Biochemist: The target is a DUF7691 domain-containing protein from an unclassified Streptomyces.

Target sequence: MSYALSPYLVDIDKARAAVGSGDDKLRRMIGGRFKQQMAHADAWFADELGQGAPSRYEALRAVVAGGPFDAAHAFQYGYAYQMICEFHGRWLFNNDFSPFRSGWLERVDEGLREVGVTAVAVTDFMYGSVPAPLPRPDMLPSYGEWTAEQCAEGLAQWEAAAPGKREGLDPEVLAAVESCVDWMRQARAREGHGVVAFGH

Starting minibinder: GKSFEEGLEILSRHFPAPFFAVLSKGLNAWEKGRKLTKDNMELIRRVIEKNPKIFKDFKKAVEEELGISEEELDEILEKLEEEAVDD

In silico complex, binder last:
């Protein structure tokens, strides 16, 4: 089985505040920015739309309005929230987390702990909950986040760690750990930003 | 010119997350010089077969953002498939 993380640098408070905001101007701006993505998403999910799932734009409208939600098709609200996160931030490079196999995220977490980073774990991105009141998708996308505070603490832990601890890691694990550190550097550089990731 | 990372960022905006997640596995493997598993390659081919219009748009966007021609992308996918390994 093959997986991927889609990580984003996000102004998390703004992304969360969009849920239930009733902000029609924001909804239209997001719709305009992601028009091609939404058209492709409706083609990708054509069978599900035929079964009654909302279109991507209908899902976006529901997320911004705070409902009503069709819990039978919760996946579309998860993907609509992913667009909101991308709108209030940007996609982060994920070469060390796409593709990956079962066990990889745990291996990277072991590497993080070995080098002294305990504030964050990449397994956080598989087990988080989308913001209330969004219904939880049954399977995909998965969701998780590192808050701005977690990113700052994790980066401080990395910077304080003895360099010799890094030399003990498998080179592939170290590269993935360094990717995580780079994500945290980007978050620290921007007030209120954290990392939000969706699993696929 | 635009870096591989910058090109992927732009591509992520234009394609649905699950489609982009599958296709970017191939692009990432190629860029790193890494082999895909046969299961990964089968998934990529199934996604392409089921979504020919999306893939046509994707090939054009890859050329525009990464400088990889449509023919070169087809060759990349063929080589990844030829070199694909068992788990």

Structural biologist: All the structures and binding outcomes we discuss are computed predictions, not measurements.

Biochemist: The first binder mutant is H14F+I54M. H14 hydrogen-bonds to target Q36, and I54 rests against target H40, A43 and W44. What happens?

Structural biologist: It scores above the start and becomes the running best. F14 gives up that bond but still lies against Q36, while M54 keeps H40 and W44. Either mutation could be responsible.

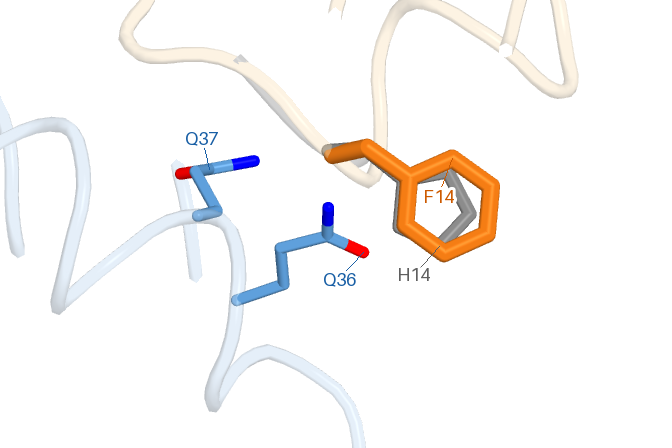
H14F beside target Q36 and Q37, with the old side chain gray, the new one orange and target residues blue. These views use one predicted model apiece and draw its polar contacts as dashes; only those that persist from model to model count as bonds in the text.

Biochemist: What about adding S24T+F55Y? S24, in helix 2, grazes target S98, and F55 has no stable target contact.

Structural biologist: The pair is predicted to be advantageous and is carried forward. Their own contacts hardly change, but binder N40 now meets target P99, so the benefit may be indirect.

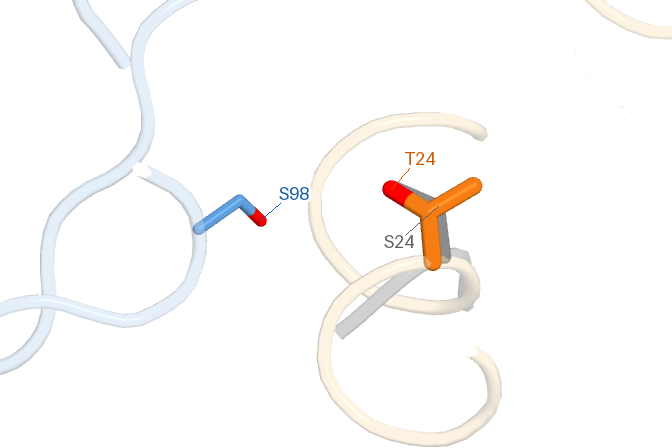
S24T near target S98.

Biochemist: In K25Y+M54D, the lysine hydrogen-bonds to target S2 and touches P99, while the methionine covers target H40 and W44.

Structural biologist: That scores far below the running best, with no reliable placement on the target. Tyrosine may not reproduce the lysine's bonds, and a charged aspartate probably suits the aromatic surface poorly.

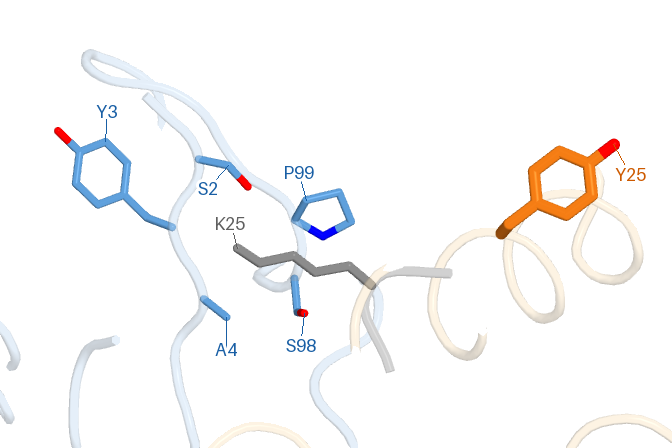
K25Y overlaid on the earlier pose, near target S2, S98 and P99.

Biochemist: And F19P+N28S? F19 leans on target W44, and N28 hydrogen-bonds to target N94 and the S98 backbone.

Structural biologist: It is predicted to be severely damaging, and no convincing complex emerges. Proline removes an aromatic ring and could distort helix 2, while serine may be too short to bridge both partners.

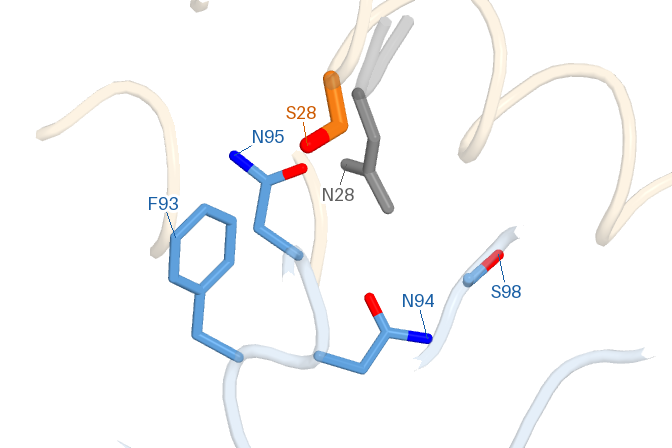
N28S overlaid on the earlier pose, near target N94, N95 and S98.

Biochemist: L23M+G26A+D39E changes residues with no consistent target contact. How does it fare?

Structural biologist: It scores above the running best and replaces it. E39 lies against target M1 and hydrogen-bonds to its backbone, plausibly through glutamate's longer reach. Binder A21 and T24 gain bonds to target S98 and N94, respectively. A26 might also steady helix 2, but the contributions can't be separated.

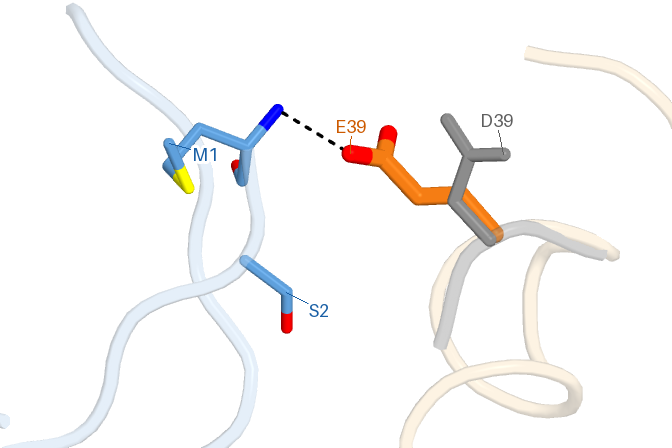
D39E beside target M1 and S2.

Biochemist: Next is E9F+A21P. E9 contacts target R90 and W91; A21 touches target H200 and bonds through its backbone to S98.

Structural biologist: This mutant scores far below the running best. Both positions keep their packing partners, but the S98 bond goes, as does binder S12's bond to target E86. Proline, lacking an amide hydrogen, probably disturbs helix 2.

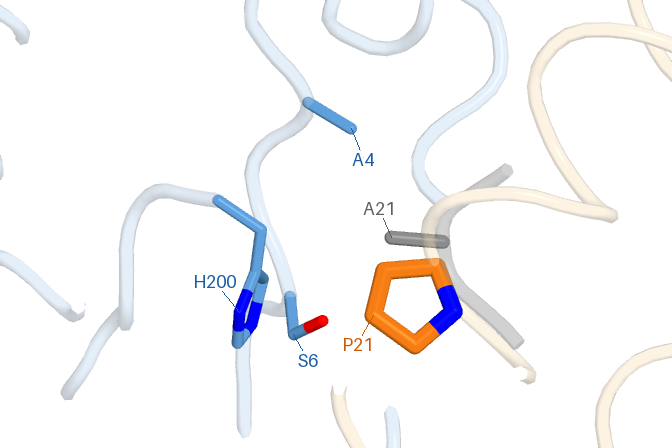
A21P near target A4, S6 and H200.

Biochemist: What of A17Y+F19M+E39F, where the old residues touch target Y79, W44 and M1, respectively?

Structural biologist: The combination is predicted to be very damaging. Y17 gains contacts, including hydrogen bonds to target Y8 and W91, but M19 and F39 only brush their partners. Those losses may outweigh the gains, or the bulky tyrosine may displace its neighbors.

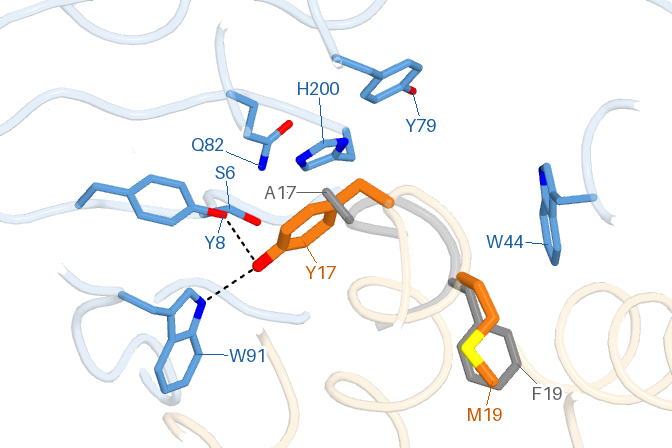
A17Y+F19M among target Y8, W44, Y79 and W91.

Biochemist: And E5L+F15Q? E5 sits against target F93, near the like-charged D182, and F15 rests on target H40.

Structural biologist: It scores far below the running best, and its binding position is uncertain. Leucine should relieve the repulsion, so I suspect the loss of the F15 ring, though neither mutation appears alone.

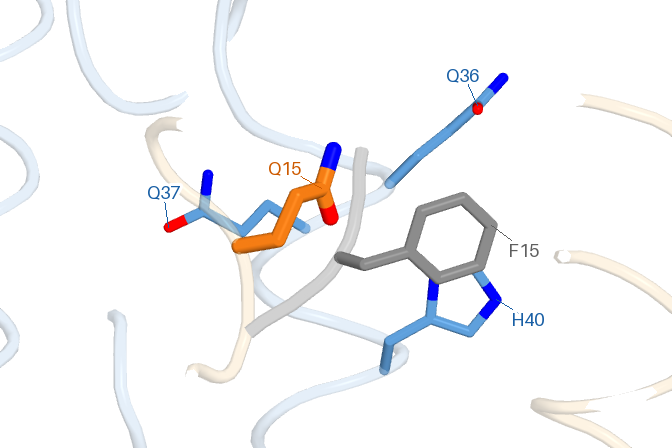
F15Q overlaid on the earlier pose, near target Q36, Q37 and H40.

Biochemist: In R13E+L36Y, the arginine lies along target F34 with a backbone bond to Q37, and the leucine touches target P99.

Structural biologist: Together they are predicted to be damaging. E13 keeps those contacts and forms a salt bridge with target R33, but sits near the negative E86, while Y36 only skims P99. Repulsion or looser packing could outweigh the bridge.

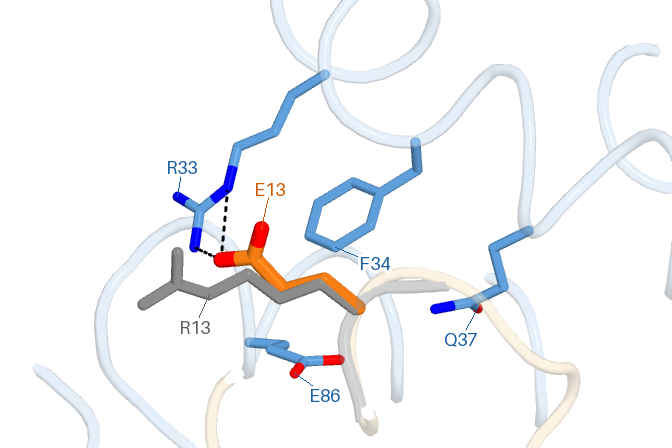
R13E among target R33, F34, Q37 and E86.

Biochemist: T24S+M54I restores two starting residues. T24 now hydrogen-bonds to target N94 and S98, and M54 contacts target H40 and W44.

Structural biologist: The reversion scores below the running best. I54 regains target A43, but S24 makes only glancing contact. Threonine's methyl group may help orient its hydroxyl, or flexible methionine may fit better at 54.

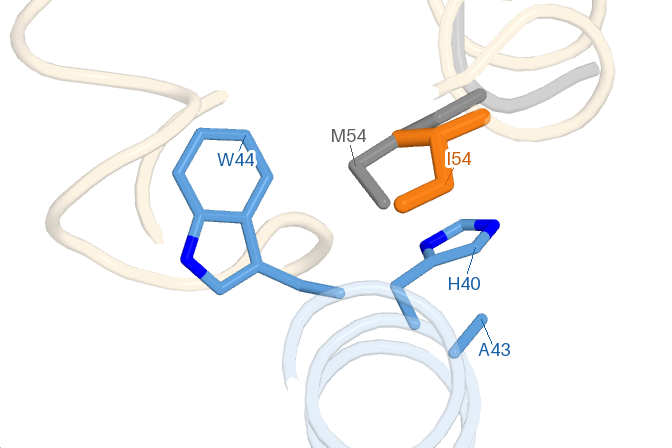
M54I against target H40, A43 and W44.

Biochemist: How about F14L+D87E? F14 lies against target Q36, and the terminal D87 against target R101.

Structural biologist: It is predicted to be tolerated, scoring about level, so the running best stays. L14 still touches Q36 and makes backbone bonds to target Q37 and H40, suggesting that the ring is dispensable. E87 adds a salt bridge with R101 without evident net benefit.

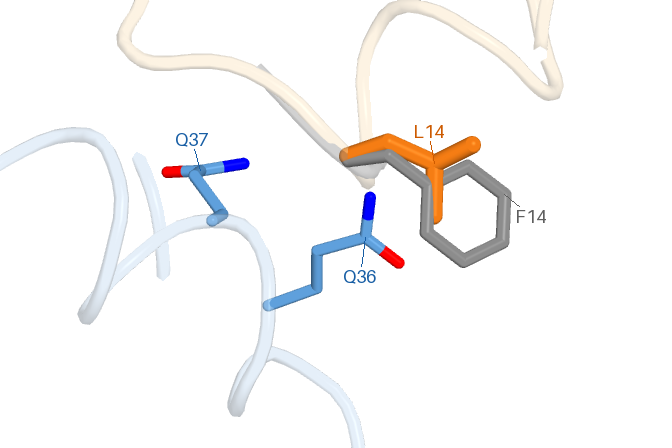
F14L beside target Q36 and Q37.

Biochemist: Then E9L+K25H+R34W. E9 touches target R90 and W91, K25 bonds to target S2, and R34 grazes target E172.

Structural biologist: This one scores below the running best. L9 keeps its partners, W34 has no lasting contact, and H25 settles against target S98 and P99 without the S2 bonds. Histidine probably lacks lysine's reach.

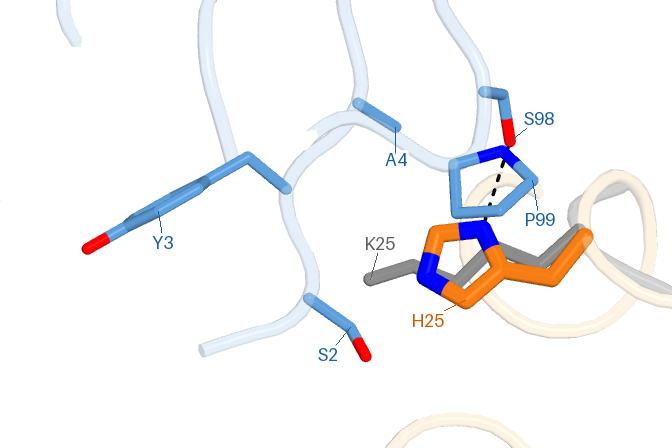
K25H near target S2, S98 and P99.

Biochemist: What does F20L+N40D do? F20 meets target W91, while N40 hydrogen-bonds to target S2 and touches P99.

Structural biologist: It is predicted to be damaging. L20 loses W91, perhaps because leucine is smaller, and D40 keeps the S2 bond but loses P99. Either gap in packing could matter.

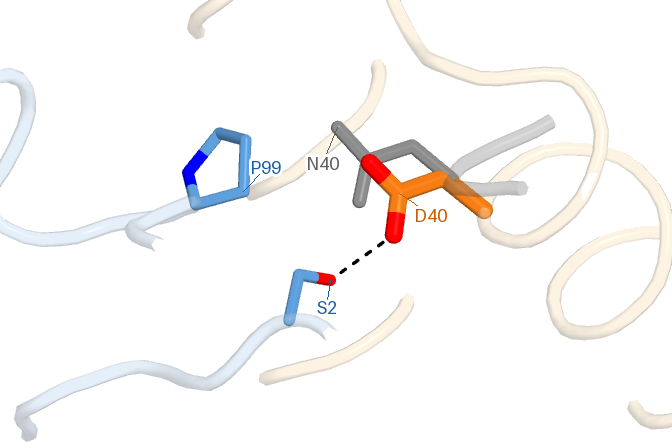
N40D beside target S2 and P99.

Biochemist: And P16G+A17G, at the entry to helix 2? P16 nestles against target H40, A41 and W44, and A17 against target Y79.

Structural biologist: The double glycine scores far below the running best. Both residues hardly reach the target, and distant contacts also go, including binder E39's packing with target M1. Glycines probably remove nonpolar surface and loosen the turn.

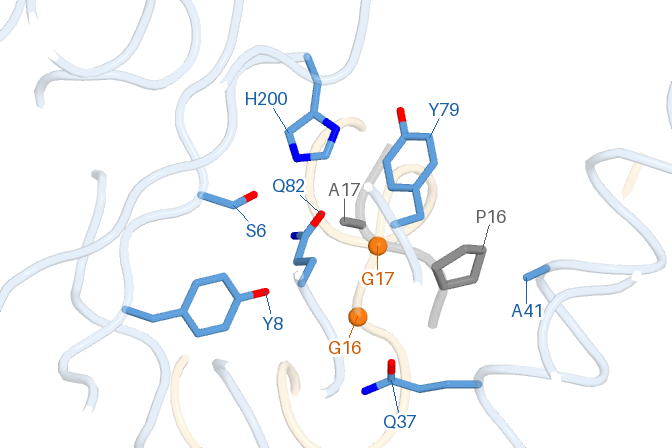
P16G+A17G near target Q37, A41, Y79, Q82 and H200.

Biochemist: Consider E5D+R13M+F19V. The old residues contact target F93, F34 and W44, respectively.

Structural biologist: That is predicted to be highly damaging. D5 and V19 still touch their partners, but M13 makes only faint contact, and binder P16 loses W44. Valine may be a poor substitute for the ring, though the cause isn't isolated.

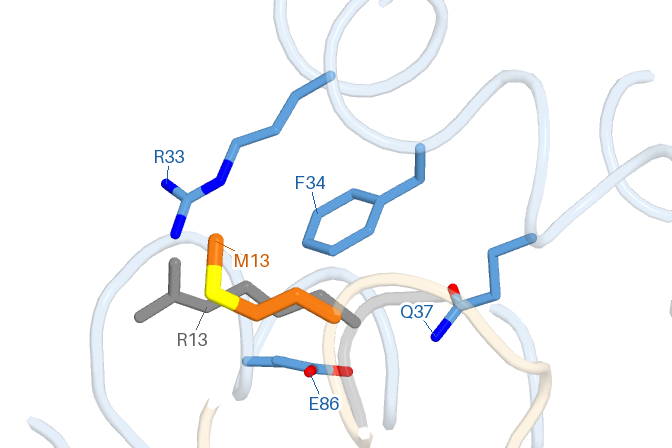
R13M among target R33, F34, Q37 and E86.

Biochemist: Which design is best overall?

Structural biologist: The one carrying H14F+L23M+S24T+G26A+D39E+I54M+F55Y. It scores far above the start, with a confidently predicted interface.

Final sequence: GKSFEEGLEILSRFFPAPFFAVMTKALNAWEKGRKLTKENMELIRRVIEKNPKMYKDFKKAVEEELGISEEELDEILEKLEEEAVDD

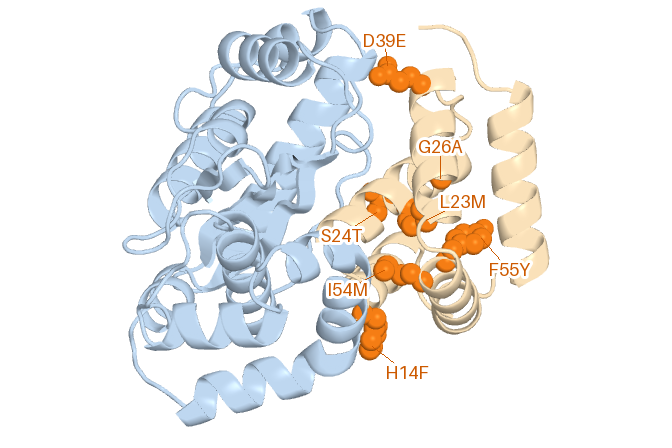
The final complex, with the target pale blue, the binder pale orange and mutated side chains as orange spheres.

Biochemist: So what does this target want from a binder?

Structural biologist: The predictions favor nonpolar packing against its aromatic residues: binder F15, P16, P18, F19 and M54 around target H40 and W44, a small A17 on target Y79, and binder L8 and F20 on target W91. Binder position 14 appears to accept phenylalanine or leucine.

They also favor polar side chains with suitable reach: binder T24 and N28 for target N94 and S98, and binder K25, E39 and N40 for target M1 and S2.

They disfavor mutants with proline at binder 19 or 21, glycines at 16 and 17, acids at 13 or 54, or rings removed from 15, 19 or 20. Because the mutations come in groups, each preference is an inference. Extra contacts alone don't ensure better predicted binding, especially when existing ones are lost.